# Mutating a minibinder against a Parashewanella DUF4124 protein

The target was a DUF4124 domain-containing protein from Parashewanella.

Target sequence: MARFVVTLLMLLLCPLAHTNSFLKCTLGEKVVYTQTTCPNGYKRQQINYQSGIINEIDLDKESSKEDPLKVLLKKGTVSRGKLLKLIRSEIIRLKREISFNKVVKNGELQEIERNRYWQDIPANNPKYLEKIKQIHQHFDSLNAINQAKIKALSKHYLQIDEDAKG

Starting binder: NFDFDFDFLSDEEIEEIMEMMEEMAKQLVKFVKSPKDLETIAFYIAKEVLSKFFGEDAYDEDTFFIMLAIIQYVQNLLFDLKKELDEDNQ

Structure prediction before any mutation:
Amino acid sequence: MARFVVTLLMLLLCPLAHTNSFLKCTLGEKVVYTQTTCPNGYKRQQINYQSGIINEIDLDKESSKEDPLKVLLKKGTVSRGKLLKLIRSEIIRLKREISFNKVVKNGELQEIERNRYWQDIPANNPKYLEKIKQIHQHFDSLNAINQAKIKALSKHYLQIDEDAKG
Amino acid sequence: NFDFDFDFLSDEEIEEIMEMMEEMAKQLVKFVKSPKDLETIAFYIAKEVLSKFFGEDAYDEDTFFIMLAIIQYVQNLLFDLKKELDEDNQ
């Protein structure tokens, strides 16, 4: 009974689920995702999910190669202890971004393969292979940039910590 | 792979999640007629799994990441089941 009711309700709700989107709600460092409404005081940003791909309206995804410590210091003057906490928090955020980008990359690769199969396109098709190459190049570049930022922040952390002893 | 970001879930919870996804995918694969159906049905399955195991309408970043991983896993599961269904109906 519940199995058939779930199937029937799912069929009735398909048009409503067609716009697979989320609200990204932010308040300082807090992030919440929802399909309904952001909590009071949170800034809202729409995120569209389509075919395994997430598109955000805020397009600072093109990662700056700027020294990540300089970026943190643009937020104002901070004590040494607060600076070390900010560096650690940014490293954690970057590691999460790397993990997130792996999921997105895999989704894009799977999407392209499913489309190829459904359209009866052979696996050696040049346009298909070029799309695969572009996906790898894009995400490998993002990964390298984020790993370099983590390395730079880790080096700054150690330098700042050593200076406190002297 | 489904085990990437689930180190905060017990093995028992992971098993229950996978059983639910497989059961729902098997019931719904017959409605898959296009790649868009894969996405729609996978999104539905992921929401049902999250509702049962996490209970919230609002997700923190870790839970949202689980939802995305589930959607991708289920799309592949449905795709594989759809190929099997089509072969059986030849």

Every structure and binding outcome here was predicted by computation, with no measurements behind it.

## 1. L28A and I71V

Binder L28, in helix 1, had no stable target contact, while I71, in helix 3, rested against target Y49. Shortening both was predicted to be neutral, so the starting binder remained the working design. V71 still reached target Y49, perhaps explaining the tolerance, and A28 met target F4.

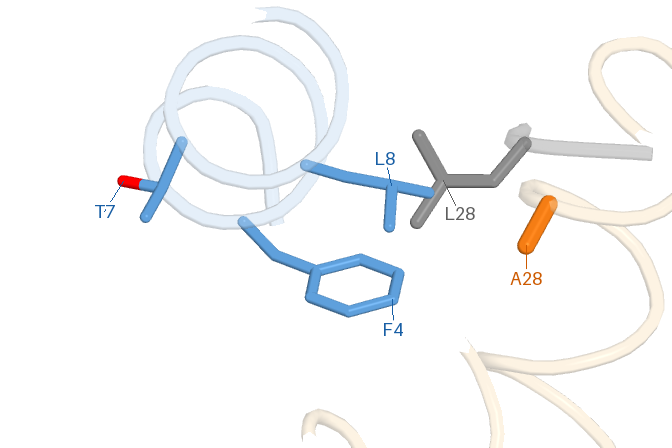
L28A near target F4, T7 and L8, with the old side chain gray, the new one orange and target residues blue. The close-ups each come from a single predicted structure, whose polar contacts are dashed; the discussion ignores those that don't recur across predictions.

## 2. E39K

In helix 2, binder E39 touched target Y49 and Q50 and hydrogen-bonded to the S51 backbone. The charge reversal scored level with the working design. K39 formed a salt bridge with target E111, which may have offset the lost contacts.

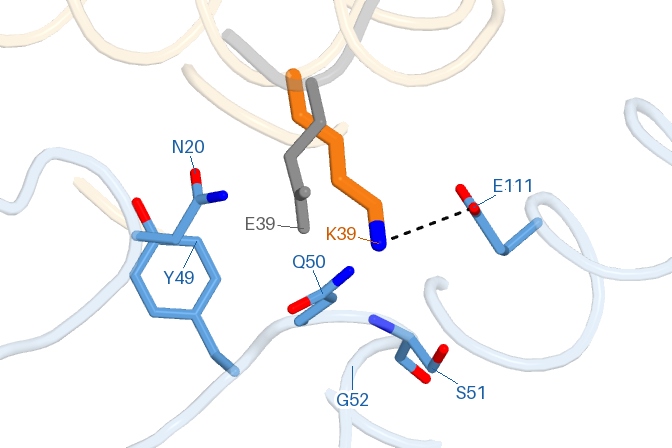
E39K with target Y49, Q50, S51 and E111.

## 3. F4M

Binder F4, in the N-terminal loop, lay against target V103. Methionine was expected neither to help nor to hurt. It only grazed target N106, suggesting that the ring's contact had contributed little.

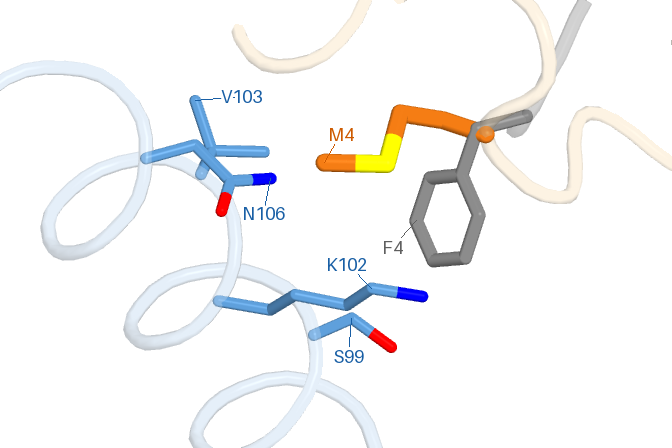
Binder F4M beside target V103 and N106.

## 4. E39F

This mutation put an aromatic ring where binder E39 had contacted target Y49, Q50 and S51. Predicted binding hardly moved. F39 leaned on those residues and target N20, so extra packing plausibly made up for the missing hydrogen bond.

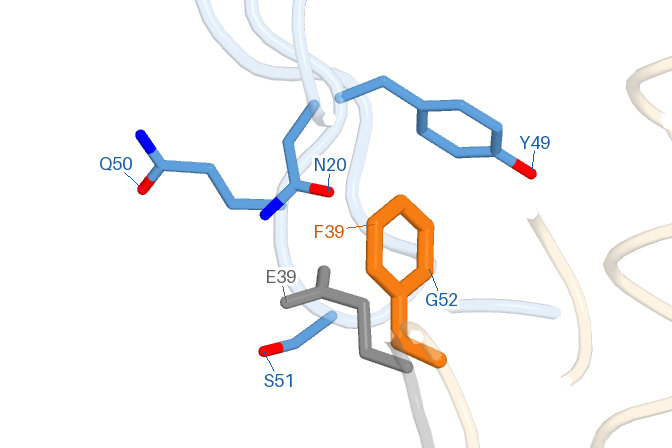
E39F among target N20, Y49, Q50 and S51.

## 5. I41L

Binder I41, in helix 2, made no lasting contact with the target. The mutant was an equivalent predicted binder, and leucine found no partner either. Elsewhere, hydrogen bonds from binder K47 to target Q35 and from binder N76 to target Q110 and R114 disappeared, so they were probably dispensable.

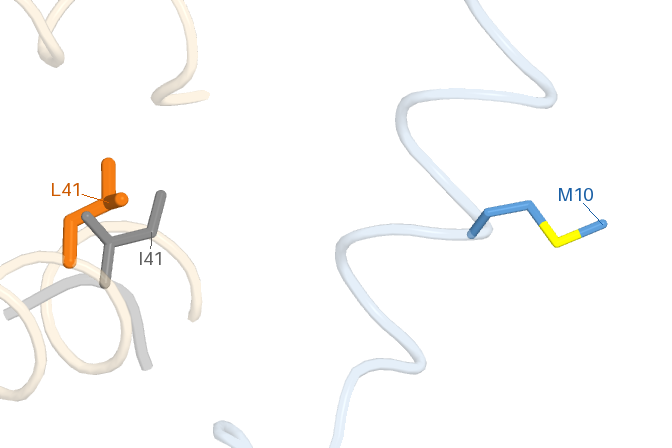
I41L with target M10.

## 6. E39R and N76T

Binder E39 sat against target Y49, Q50 and S51, and N76, in helix 3, hydrogen-bonded to target Q110 and R114. The pair was predicted to be neutral. R39 bridged to target E111, as lysine had, and T76 kept the bond to target Q110, apparently an even trade overall.

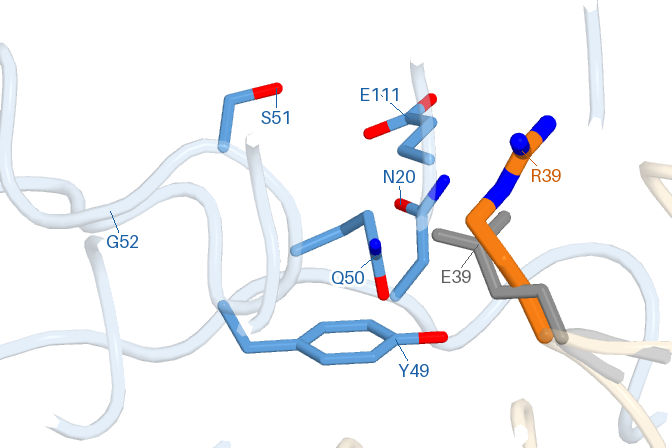
E39R with target Y49, Q50, S51 and E111.

## 7. K36Y

Binder K36, early in helix 2, lacked a consistent target partner. Tyrosine scored about the same, although it reached target P15 and H18, and binder T40 and I41 also gained contacts. These additions did not explain the flat result.

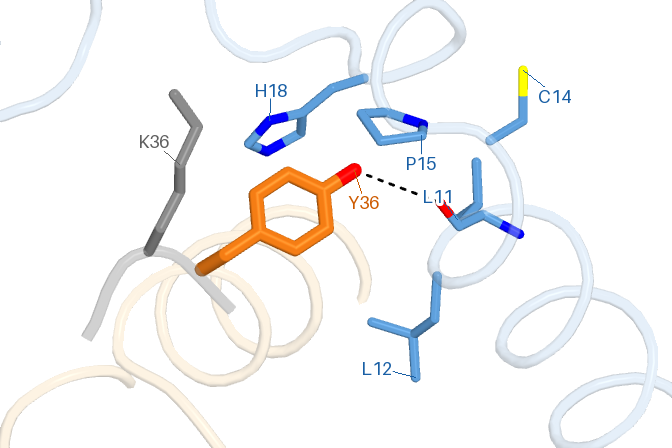
K36Y near target L12, P15 and H18.

## 8. Q75L and F79I

In helix 3, binder Q75 hydrogen-bonded to target Y49 and touched R114, while binder F79 nestled against target R114, Y117 and W118. The mutant was predicted to bind more weakly and was dropped.

I79 kept the same neighbors, but L75 could not hydrogen-bond to target Y49, and binder L38 left target W118. Losing either the polar group or the broad aromatic face could have been responsible.

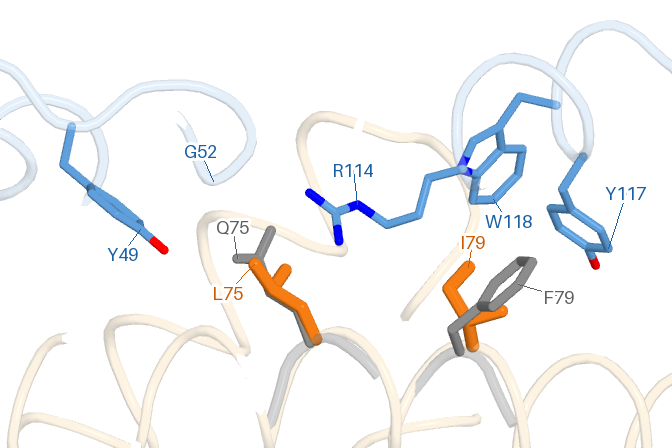
Q75L and F79I with target Y49, R114, Y117 and W118.

## 9. F64V

Binder F64, in helix 3, pressed against target F22 and Y33. The mutant scored far below the working design and could not be placed reliably on the target. Valine was probably too small to fill this aromatic patch, and its beta branching also suits a helix less well.

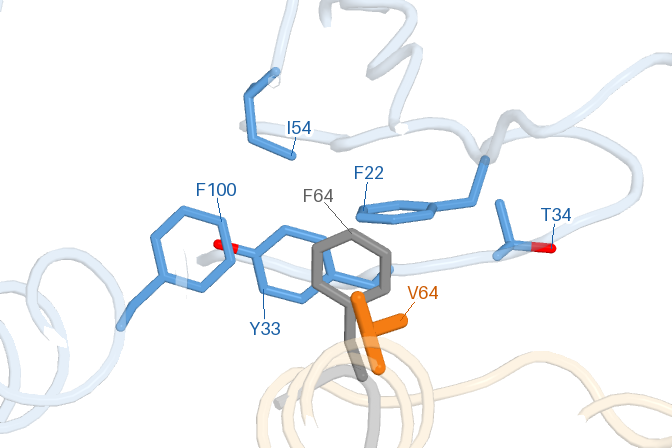
F64V with target F22, Y33 and F100.

## 10. Q75K

Lysine replaced binder Q75, the partner of target Y49 and R114. The change was predicted to be neutral, leaving the starting sequence in place. K75 gained a salt bridge to target E111 but sat near the positive R114, effects that may have cancelled. Binder Q72 took over hydrogen bonding to target Y49.

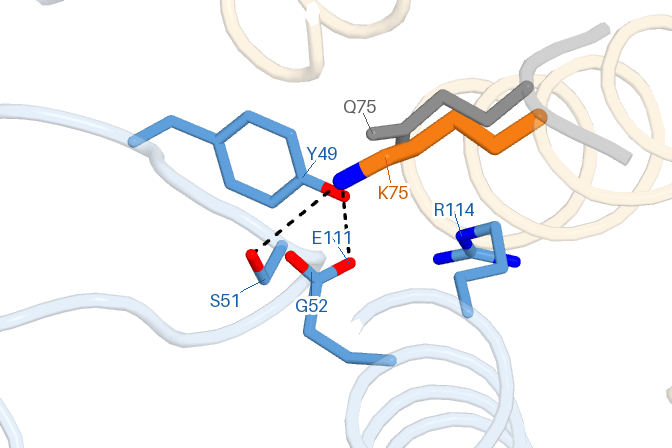
Q75K with target Y49, E111 and R114.

## 11. A58I and F65I

Binder A58, in the loop before helix 3, only brushed target V32 and Y33. Within that helix, F65 contacted target S99, F100 and V103. The mutant was a better predicted binder and became the working design.

I58 settled against target V32 and P39, I65 met target R96, S99 and F100, and binder D57 gained a hydrogen bond to target T36. Isoleucine may have filled space that alanine left empty, but neither mutation was tried alone.

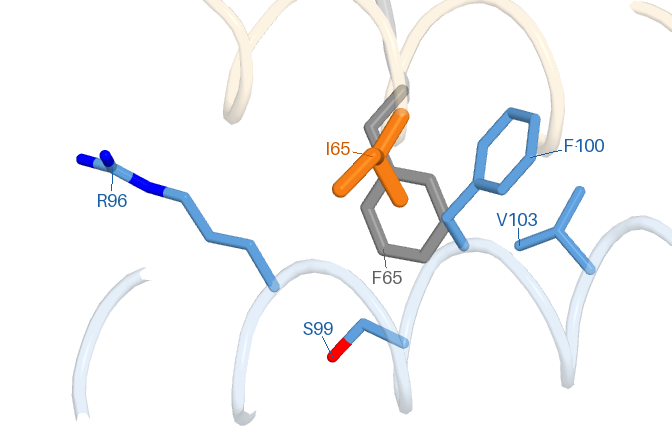
F65I against target R96, S99, F100 and V103.

## 12. E61W

At the start of helix 3, binder E61 lay against target Y33 and R96. Tryptophan scored on a par with the working design and was not kept. It additionally reached target F100, while binder D62 lost its salt bridge to target R96, possibly erasing any gain.

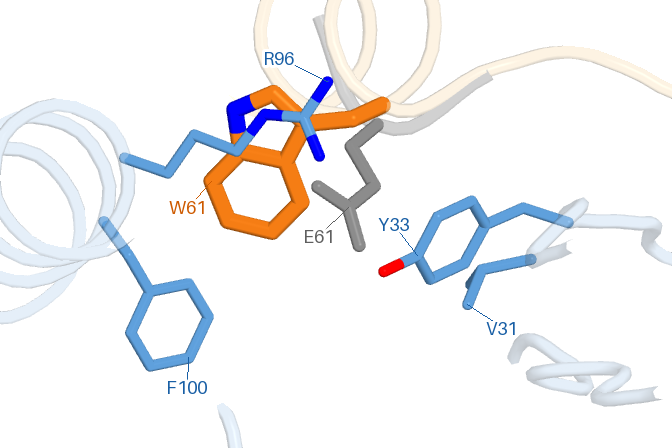
E61W with target Y33, R96 and F100.

## 13. F64V and I65W

Binder F64 touched target F22 and Y33, and its neighbor I65 touched target R96, S99 and F100. This combination was expected to hurt badly. Of those target partners, V64 retained only Y33 and W65 only F100. Given mutant 9, losing the F64 ring was the likely cause, and a larger ring next door did not compensate.

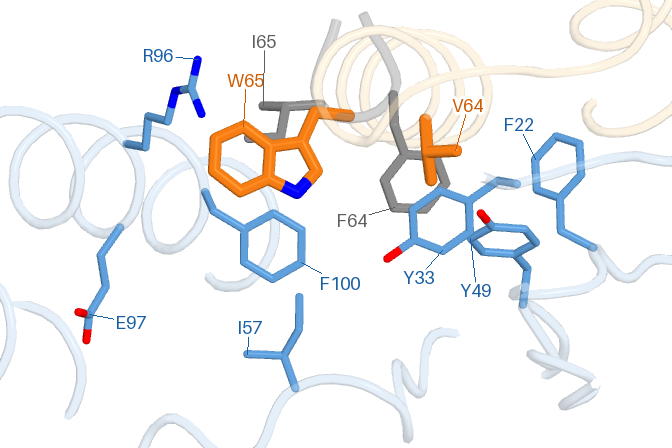
F64V and I65W with target F22, Y33, R96 and F100.

## 14. Q72N

Midway along helix 3, binder Q72 contacted target V103 and G107 and hydrogen-bonded to the V103 backbone. With this side chain one methylene shorter, the mutant was predicted to bind far more tightly, and it became the working design.

N72 kept the backbone bond and added one to target Y49. Binder A69 now touched target V103, and binder Q75 hydrogen-bonded to target R114. The shorter amide probably fitted better between Y49 and the target helix, with less flexibility to lose.

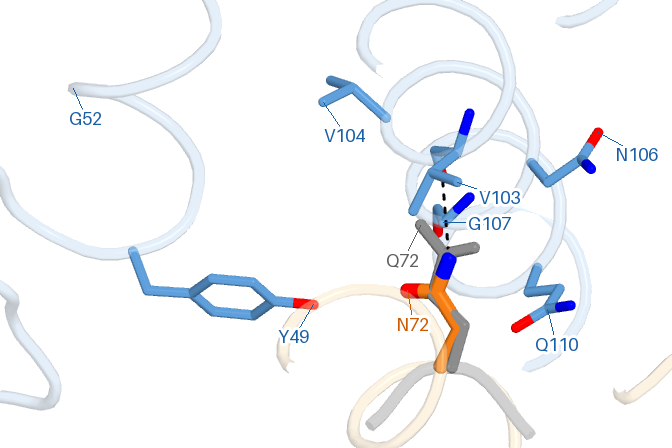
Q72N among target Y49, V103 and G107.

## 15. D57N and I65R

Binder loop residue D57 used its backbone to hydrogen-bond to target T34, and I65 now leaned on target F100. The mutant scored below the working design and was set aside.

N57 preserved the backbone bond. R65 stayed on target F100 and formed a salt bridge with E97, but binder E61 lost its packing against target R96. A positive charge may have suited this spot poorly, though D57N could also have contributed.

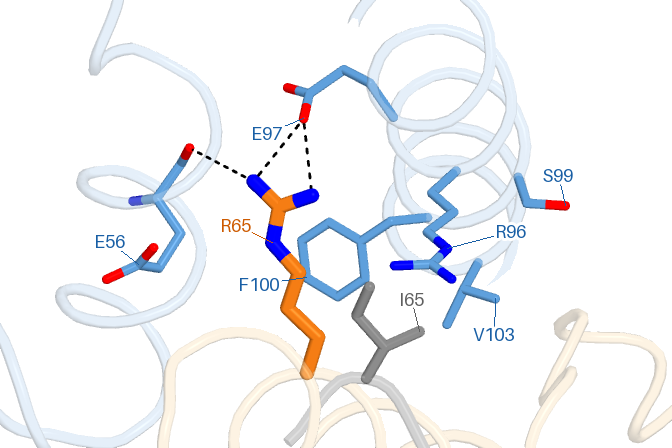
I65R with target R96, E97 and F100.

## 16. F43A and N72P

Binder F43, in helix 2, covered target N20, F22 and Y49, while N72 linked target Y49 and V103. The result was a far poorer predicted binder, with no dependable placement on the target. Alanine removed the ring, and proline removed the amide and probably distorted helix 3. Either might have sufficed.

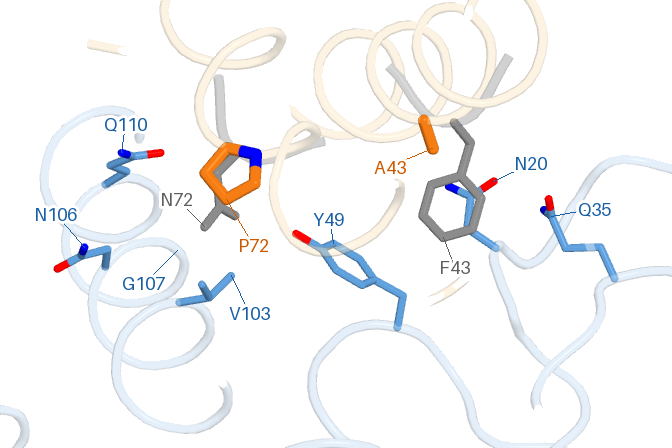
F43A and N72P, overlaid on the earlier design's pose, with target N20, Y49 and V103.

## 17. D7E

Binder D7, in the N-terminal loop, had no persistent target contact. The mutation was predicted to be neutral and was not retained. E7 kept the charge and likewise found no partner, presumably leaving the interface undisturbed.

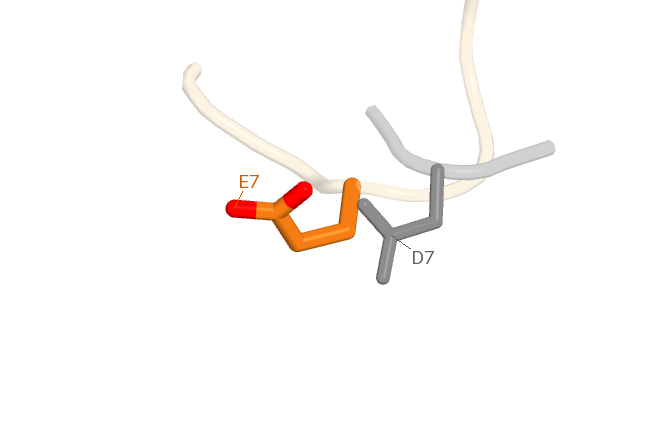
D7E, with the old binder overlaid on the new pose and no target residue near enough to draw.

## What the predictions favor

The best design was mutant 14, which carried A58I, F65I and Q72N and scored far above the start, with a confidently predicted interface.

Final sequence: NFDFDFDFLSDEEIEEIMEMMEEMAKQLVKFVKSPKDLETIAFYIAKEVLSKFFGEDIYDEDTFIIMLAIINYVQNLLFDLKKELDEDNQ

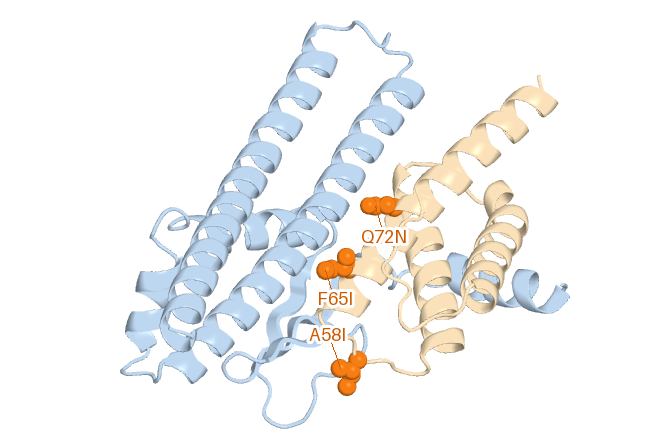
The final complex, with the target pale blue, the binder pale orange and the A58I, F65I and Q72N side chains as orange spheres.

The predictions favored a hydrophobic face against target F22, Y33, Y49 and F100, supplied by binder F43, Y59, F64, I65, M67, L68 and I71. The clearest single-position evidence supported an aromatic ring at 64 and a short amide at 72, linking target Y49 to the V103 backbone. Isoleucines at 58 and 65 were favored as a pair.

Around that core, the modelled binder set acidic E61 and D62 against target R96, polar Q75 against target Y49 and R114, and aromatic F79 against target R114, Y117 and W118. Binder position 39 accepted acidic, basic and aromatic side chains, and extra contacts at 36 brought no predicted gain.

The changes to avoid were valine at 64 and, on paired evidence only, F43A with N72P, Q75L with F79I, and D57N with I65R. No mutant that added a salt bridge scored above its working design, so the predictions favored close packing and well-placed hydrogen bonds over extra charge pairs.